The target was a DUF6950 domain-containing protein.

Target sequence: MADPDWSHHCGDLWRAHVLAATGRDICDIVGPSPRRARDWVAMMRRLGVRDMAGVIAAVHGLAIDTRRARRGDIVQIGWAIGVCRGELAEFYGGVMVPAKRTERAWQLQTLLHILPFRSNNSLPALH

Starting minibinder: MTAEERLEQLMEENGGFNRLAILMAKIDKAERESAELFKKYKEEFKQLNKDYTELFSEVGDEL

Predicted complex (target, then binder):
Amino acid sequence: MADPDWSHHCGDLWRAHVLAATGRDICDIVGPSPRRARDWVAMMRRLGVRDMAGVIAAVHGLAIDTRRARRGDIVQIGWAIGVCRGELAEFYGGVMVPAKRTERAWQLQTLLHILPFRSNNSLPALH
Amino acid sequence: MTAEERLEQLMEENGGFNRLAILMAKIDKAERESAELFKKYKEEFKQLNKDYTELFSEVGDEL
Repeated sequence: MADPDWSHHCGDLWRAHVLAATGRDICDIVGPSPRRARDWVAMMRRLGVRDMAGVIAAVHGLAIDTRRARRGDIVQIGWAIGVCRGELAEFYGGVMVPAKRTERAWQLQTLLHILPFRSNNSLPALH
Repeated sequence: MTAEERLEQLMEENGGFNRLAILMAKIDKAERESAELFKKYKEEFKQLNKDYTELFSEVGDEL
């Protein structure tokens, strides 16, 4: 197995999944994909959040009960981000963990900062 | 080493955050199979997660 490049990380799984499933690029919301530790820190400062749960919430809003996570929803274990696949959750590199072990979840289809069609508002409200 | 260099090294050694997911899979298996390994992996998960939290905070304070 090739050693993972840390610039290819769980955020890349999250980004690719959301783009494929919704057509939206999370980088339009959270800023450039981080390549180094300081990039993550800059992202969190820009978003006004203190940890990975805050980063995910800036995109997907309020966490839901992990028992209600559906296939495609975003899940978290510690600082790692994954995707619910049903009874299992997938993490970067194909790592599979039982979904019951995930600590937080978010609905895939909730995307904050989606500008309303034909909106007159200059900025969408953060919720 | 600076906090930023320590964080970067930690991420390189653990596949970014990926080892946290790997440890959780091991915790799940060990809970069925070995109380000794369960305790070991839970402690490793908790410490690694704490290290990320502390280092990200420390780097943020330095920037």

All structures and effects on binding were predicted by computation, and none was measured experimentally.

## Round 1: Phe56Leu and Gly60Tyr

In the binder's third helix, Phe56 lay against target Trp40, Val41, Met44 and Trp79, while Gly60 made a backbone hydrogen bond to target Arg45. Together, Phe56Leu and Gly60Tyr were computed to be strongly favorable, and the variant became the working design.

Leu56 kept only target Met44 and Trp79. Tyr60 preserved the backbone bond, packed against target Val41, Met44, Arg45 and Arg50, and hydrogen-bonded to the target Val49 backbone. Filling space left empty by glycine may have outweighed the lost contacts, although the mutations were not tested separately.

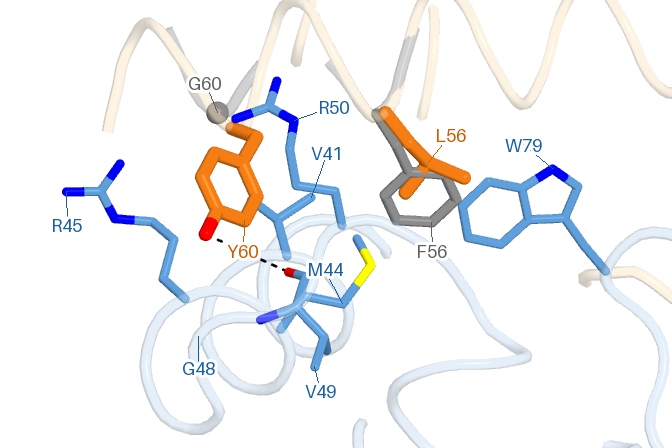
Gly60Tyr and Phe56Leu, with old side chains in gray, new ones in orange, and target residues including Met44, Arg45 and Trp79 in blue. Each close-up shows one of several predicted models, with close polar atoms joined by dashes; only those that persist from model to model count as bonds in the text.

## Round 2: Leu56Tyr and Leu63Phe

Aromatic rings replaced Leu56, beside target Met44 and Trp79, and the binder's terminal Leu63, beside target Val41 and Arg45. A much weaker binder was expected. The variant could not be placed reliably on the target, so no contacts explained the loss.

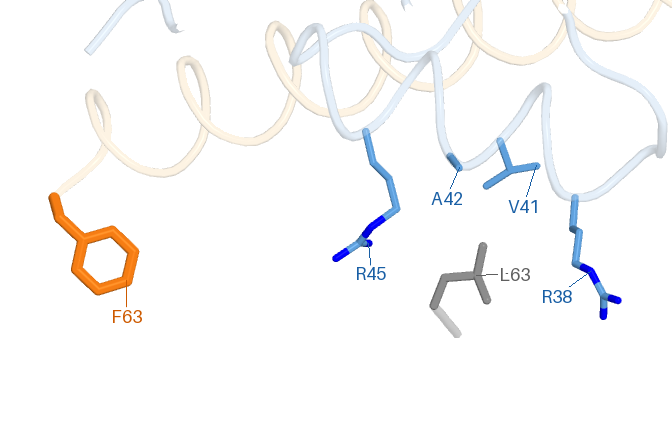
Leu63Phe, overlaid on the earlier design's pose, near target Arg38, Val41, Ala42 and Arg45.

## Round 3: Gly16Asn and Phe17Pro

Binder Gly16, in a loop, only grazed target Trp6, whereas Phe17, in the second helix, nestled among target Cys10, Trp40, Met52, Trp79 and Ala80. Changing them to asparagine and proline was computed to be highly unfavorable. No dependable binding arrangement emerged. Loss of the aromatic ring or proline's backbone restrictions could have contributed.

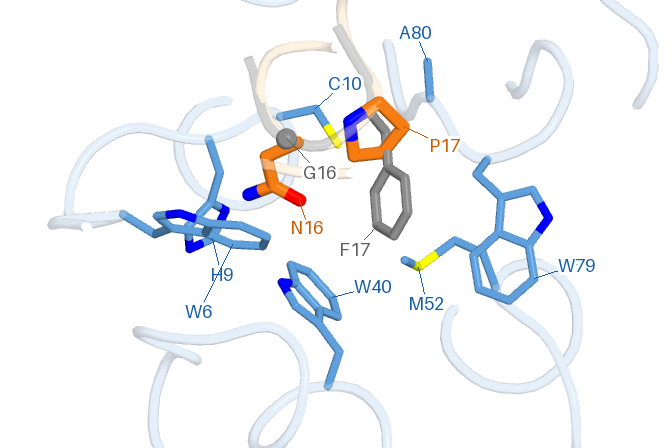
Phe17Pro and Gly16Asn with target Trp6, Cys10, Trp40 and Trp79.

## Round 4: Ala35Pro and Leu63Met

Ala35, in the binder's third helix, had no persistent target contact, and Leu63 touched target Val41 and Arg45. With Ala35Pro and Leu63Met, the variant was expected to be a stronger binder, and both mutations entered the working design.

Pro35 stayed off the interface, while Met63 additionally reached target Arg38 and Ala42. The longer, flexible methionine may have fitted the target helix better, but an effect of proline on the binder's shape could not be excluded.

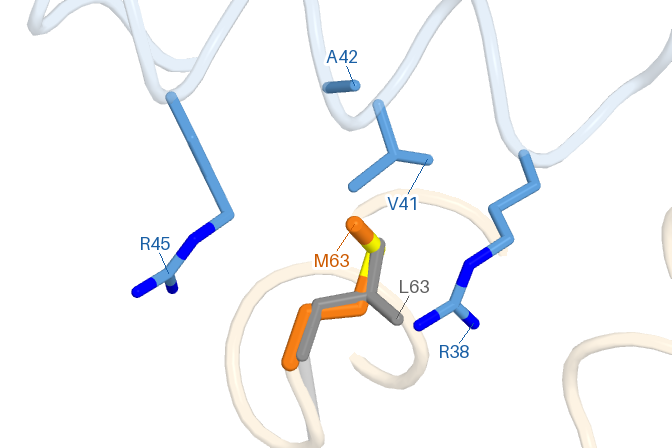
Leu63Met beside target Arg38, Val41, Ala42 and Arg45.

## Round 5: Phe17Ser and Leu20Val

These second-helix mutations shrank Phe17, in its hydrophobic site, and Leu20, which rested on target Trp79. The pair was computed to be unfavorable. Ser17 retained only target Cys10 and Ala80, while Val20 touched target Ile77, Trp79 and Ala80. Valine's added contacts probably could not replace the ring's packing against the target tryptophans.

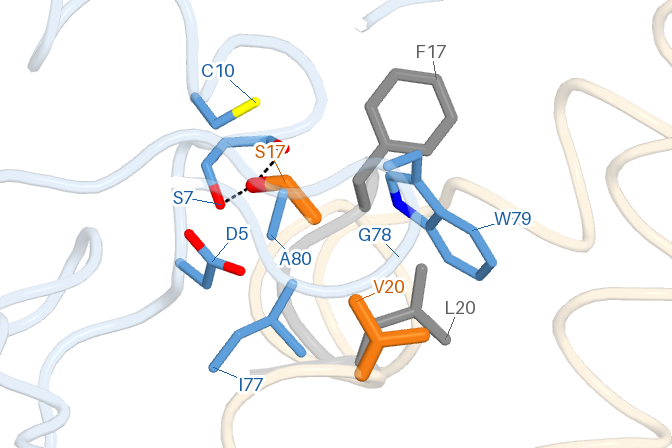
Phe17Ser and Leu20Val with target Cys10, Ile77, Trp79 and Ala80.

## Round 6: Asn18Ser and Val59Leu

Binder Asn18 touched target Tyr92 and hydrogen-bonded to its backbone, and binder Val59 touched target Val41. Substituting serine and leucine left predicted binding about the same, so the working design stood. Ser18 lost the bond, while Leu59 gained target Arg38. The effects may have been small or may have cancelled.

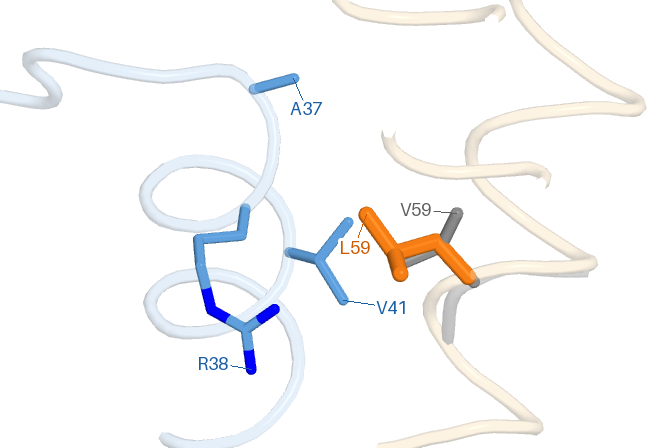
Val59Leu near target Ala37, Arg38 and Val41.

## Round 7: Lys46Glu and Leu56Phe

Lys46Glu reversed a third-helix charge with no lasting target contact, and Leu56Phe restored the original ring beside target Met44 and Trp79. The combination was computed to be neutral and was not kept. Phe56 regained target Trp40 and Val41, but binder Tyr60 lost its bond to target Val49, suggesting a trade between neighboring helical turns.

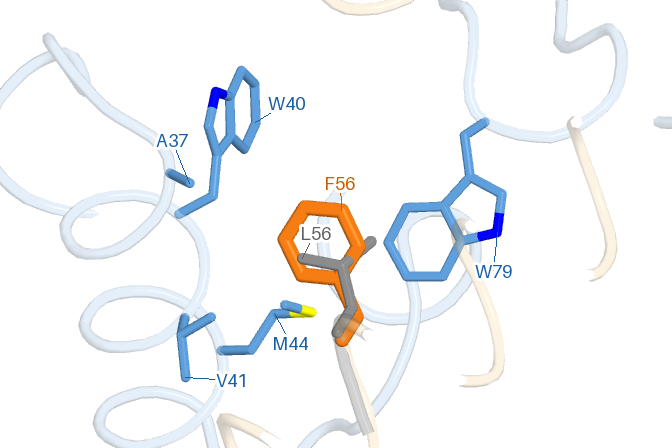
Leu56Phe with target Trp40, Val41, Met44 and Trp79.

## Round 8: Phe17Glu and Ile22Val

Glutamate replaced the binder's Phe17, which lay against target Trp40, Trp79 and their neighbors, and valine replaced Ile22, which touched target Val95. This variant was expected to be a far weaker binder. Val22 kept its contact, but Glu17 had no stable partner. The likely difficulty was the cost of burying a charge in a hydrophobic site.

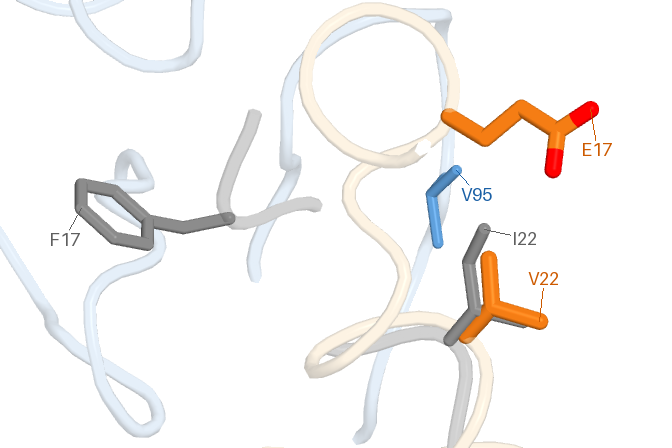
Phe17Glu and Ile22Val with target Val95, the old binder overlaid on the new pose.

## Round 9: Leu56Phe and Met63Gln

Leu56Phe, beside target Met44 and Trp79, was now paired with glutamine in place of binder Met63, which spanned target Arg38, Val41, Ala42 and Arg45. Neither stronger nor weaker binding was expected, and the working design remained.

The ring again gained contacts as Tyr60 lost its bond to target Val49. Gln63 reached only target Val41 and Arg45, so methionine's extra contacts seemed dispensable in this combination.

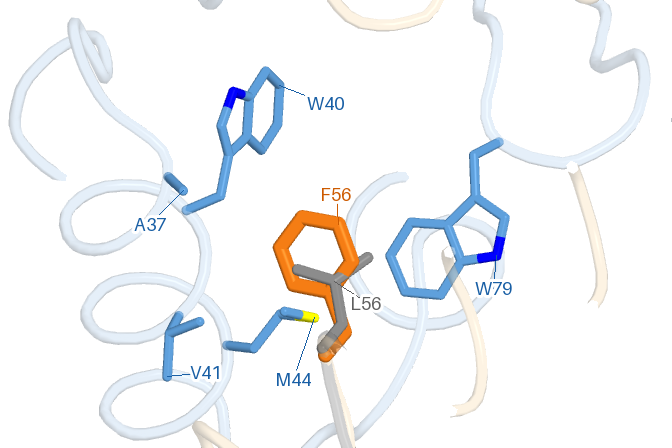
Leu56Phe among target Ala37, Trp40, Val41, Met44 and Trp79.

## Round 10: Arg6Lys and Leu56Phe

Arg6, in the binder's first helix, made no regular target contact, while Leu56 touched target Met44 and Trp79. Arg6Lys with Leu56Phe was computed to make little difference and was set aside.

The same trade between Phe56 and Tyr60 appeared. Since restoring phenylalanine had been neutral with three different partners, the gain in round 1 most likely came from Gly60Tyr.

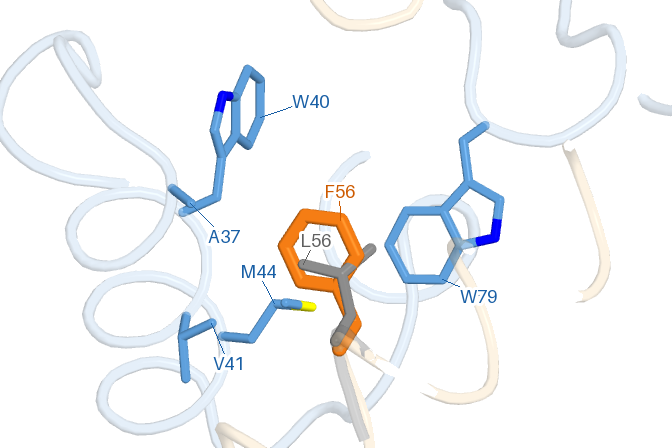
Leu56Phe beside target Trp40, Val41, Met44 and Trp79.

## Round 11: Asn49Asp and Ser57Gly

In the working design's third helix, Asn49 hydrogen-bonded to the target Trp79 backbone and Ser57 to target Arg50. Their replacement by aspartate and glycine was computed to be roughly neutral and was not adopted. Both new residues merely brushed the target, suggesting that these bonds offered little advantage over bonds to water.

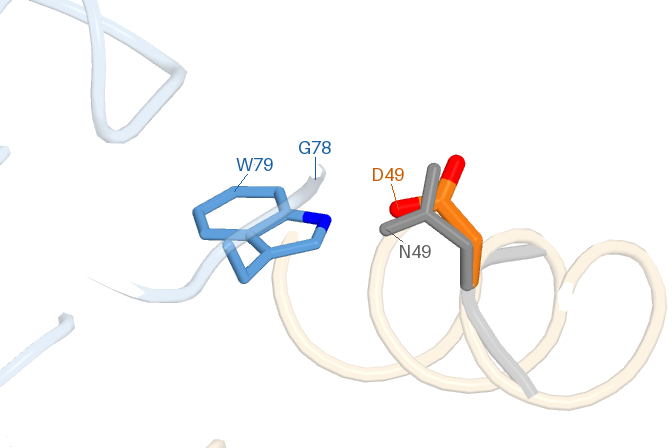
Asn49Asp near target Gly78 and Trp79.

## Round 12: Gly16Asn and Phe17Leu

Asparagine again replaced binder Gly16, at the edge of target Trp6, this time with leucine in the hydrophobic site held by Phe17. The result was expected to be a weaker binder.

Asn16 touched target Trp6 and His9 and hydrogen-bonded to target Trp40 and the Trp6 backbone. Leu17 kept target Cys10 and Trp40 but lost Met52, Trp79 and Ala80. Hydrophobicity alone apparently did not substitute for the ring's reach and shape.

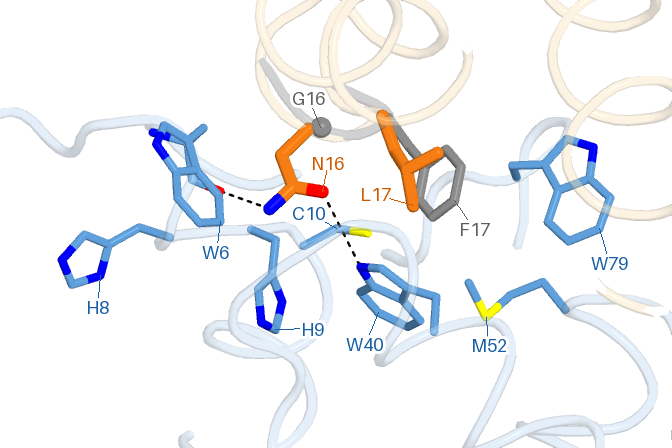
Phe17Leu and Gly16Asn with target Trp6, His9, Cys10 and Trp40.

## Round 13: Val59Lys and Asp61Leu

Near the end of the binder's third helix, Val59 rested on target Val41 and Asp61 formed a salt bridge with target Arg50. Val59Lys with Asp61Leu was computed to be unfavorable.

Lys59 made no lasting contact, and Leu61 touched target Val41 instead of Arg50. Binder Ser57 and Tyr60 also lost their bonds to target Arg50 and Val49, respectively. Exchanging the hydrophobic and charged positions may have shifted this end of the helix.

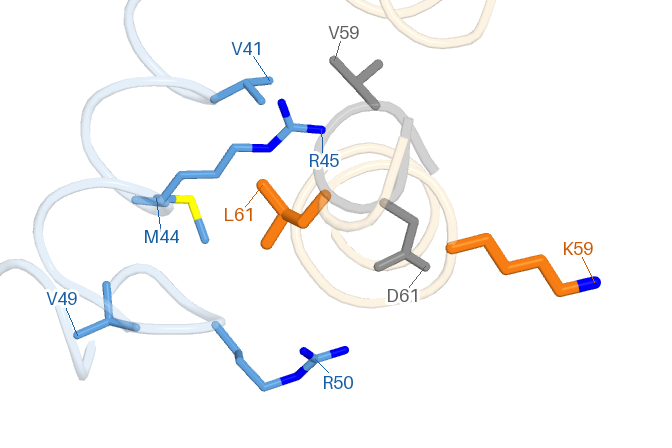
Asp61Leu and Val59Lys with target Val41, Met44 and Arg50.

## Round 14: Met11Ala and Asn49Ile

Met11Ala shortened a first-helix side chain that touched target Trp6, Ala37 and Trp40, while Asn49Ile replaced the amide bonded to the target Trp79 backbone. Binding was expected to be similar, and neither mutation was kept. Ala11 retained target Trp6, and Ile49 touched target Gly78. New interactions from binder Glu8, including a salt bridge to target Arg36, may have compensated.

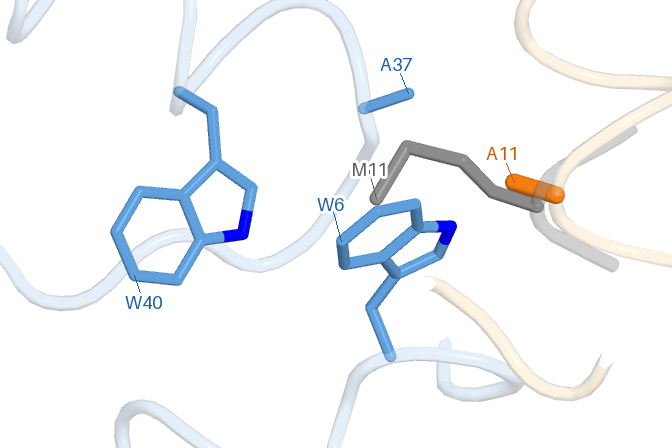
Met11Ala near target Trp6, Ala37 and Trp40.

## Round 15: Phe17Trp and Thr53Lys

Phe17Trp enlarged the binder's ring in the hydrophobic site, and Thr53Lys replaced a third-helix residue hydrogen-bonded to target Trp79. These changes were computed to be very unfavorable.

Trp17 touched target Trp40 and Trp79, making a backbone hydrogen bond to the latter, but lost target Cys10, Met52 and Ala80. Lys53 found no steady partner. The larger ring may have fitted poorly, though the lysine could also have been responsible.

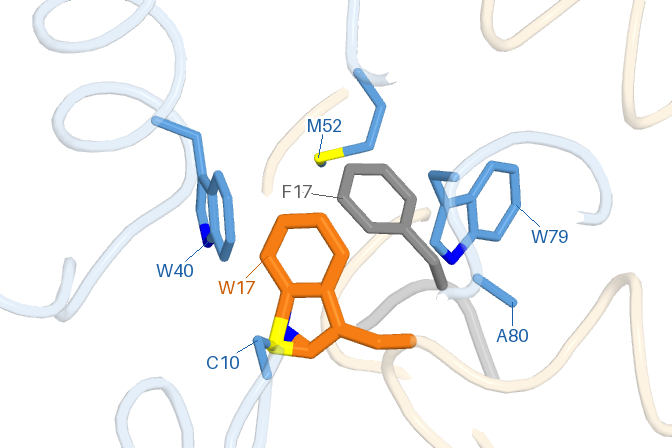
Phe17Trp with target Cys10, Trp40, Met52, Trp79 and Ala80.

## Round 16: Gly16Tyr and Met63Phe

Rings were introduced at binder Gly16, which scarcely reached target Trp6, and Met63, which lay along target Arg38, Val41, Ala42 and Arg45. The variant was expected to be a much weaker binder.

Tyr16 packed against target Trp6 and Trp40 and hydrogen-bonded to the latter, while Phe63 kept only target Val41 and Arg45. These contacts did not explain so large a loss. The loop may have needed glycine's flexibility, or the terminus may have accommodated a ring poorly.

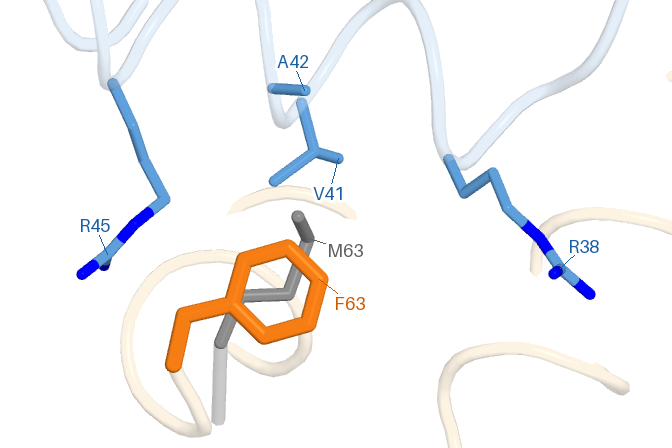
Met63Phe beside target Arg38, Val41, Ala42 and Arg45.

## Round 17: Met24Leu and Tyr60Glu

Met24, in the binder's second helix, touched target Ile77, Val97 and Arg101, and Tyr60 covered target Val41, Met44, Arg45 and Arg50. Mutation to leucine and glutamate was computed to be strongly unfavorable.

Glu60 hardly touched the target, despite the nearby arginines. Leu24 contacted target Ile77 and Phe91, and other second-helix contacts rearranged. Charge apparently could not replace tyrosine's packing, although either mutation could have contributed.

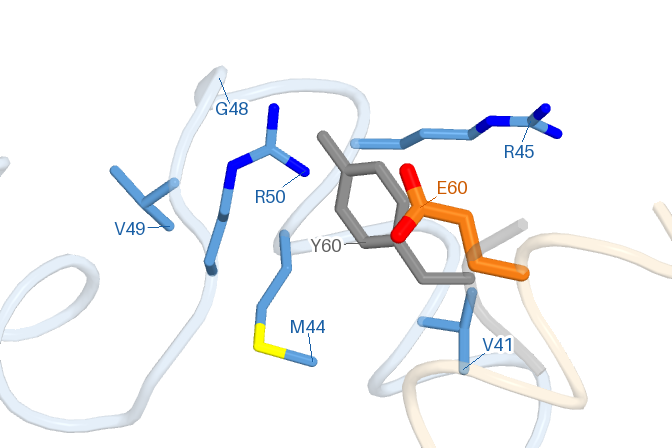
Tyr60Glu with target Val41, Met44, Arg45, Val49 and Arg50.

## Round 18: Glu12Ala and Ala21Ser

Binder Glu12 lay against target Trp6, and binder Ala21 against target Phe91. Glu12Ala with Ala21Ser was computed to be about neutral and was not retained. Ala12 nearly lost its contact, Ser21 kept its own, and binder Asn18 lost its bond to target Tyr92. As in round 6, that bond appeared expendable.

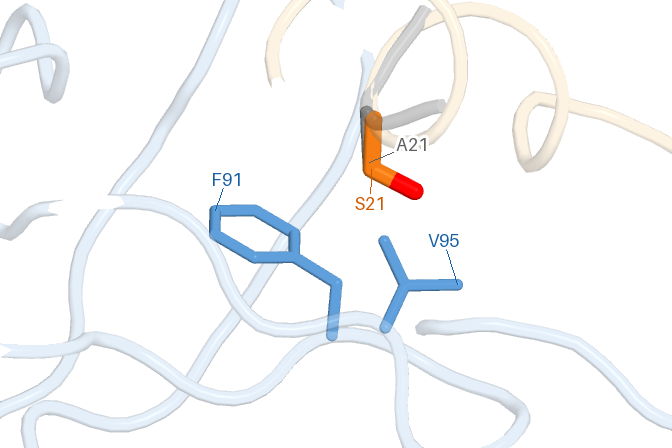
Ala21Ser near target Phe91 and Val95.

## The final design and what the predictions favored

The best design was the one from round 4, carrying Ala35Pro, Phe56Leu, Gly60Tyr and Leu63Met. Its interface was predicted with confidence, and it was expected to be a much stronger binder than the starting design.

Final sequence: MTAEERLEQLMEENGGFNRLAILMAKIDKAERESPELFKKYKEEFKQLNKDYTELLSEVYDEM

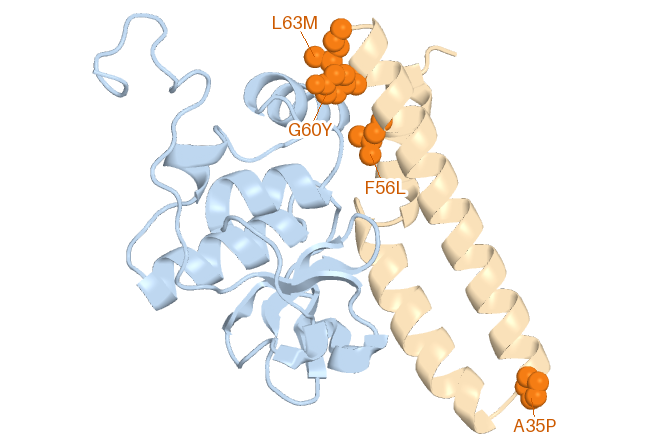
The final complex, with the target in pale blue, the binder in pale orange, and side chains that differ from the start as orange spheres.

The predictions favored two aromatic anchors on the binder, an inference drawn from paired mutations. Phe17 fitted among target Cys10, Trp40, Met52, Trp79 and Ala80, and every variant with a smaller, larger or charged residue there fared worse. Tyr60 combined packing around target Met44 and Arg45 with hydrogen bonding. Around it, the preferred binder had leucine or phenylalanine at 56, a hydrophobic residue at 59, aspartate at 61 facing target Arg50, and a flexible methionine at 63, where glutamine was also tolerated.

The predictions were forgiving of changes at binder positions 11, 12, 18, 49 and 57, even when hydrogen bonds were lost. They disfavored combinations that replaced either anchor or Gly16, placed phenylalanine at 63, or exchanged the hydrophobic and charged character of positions 59 and 61.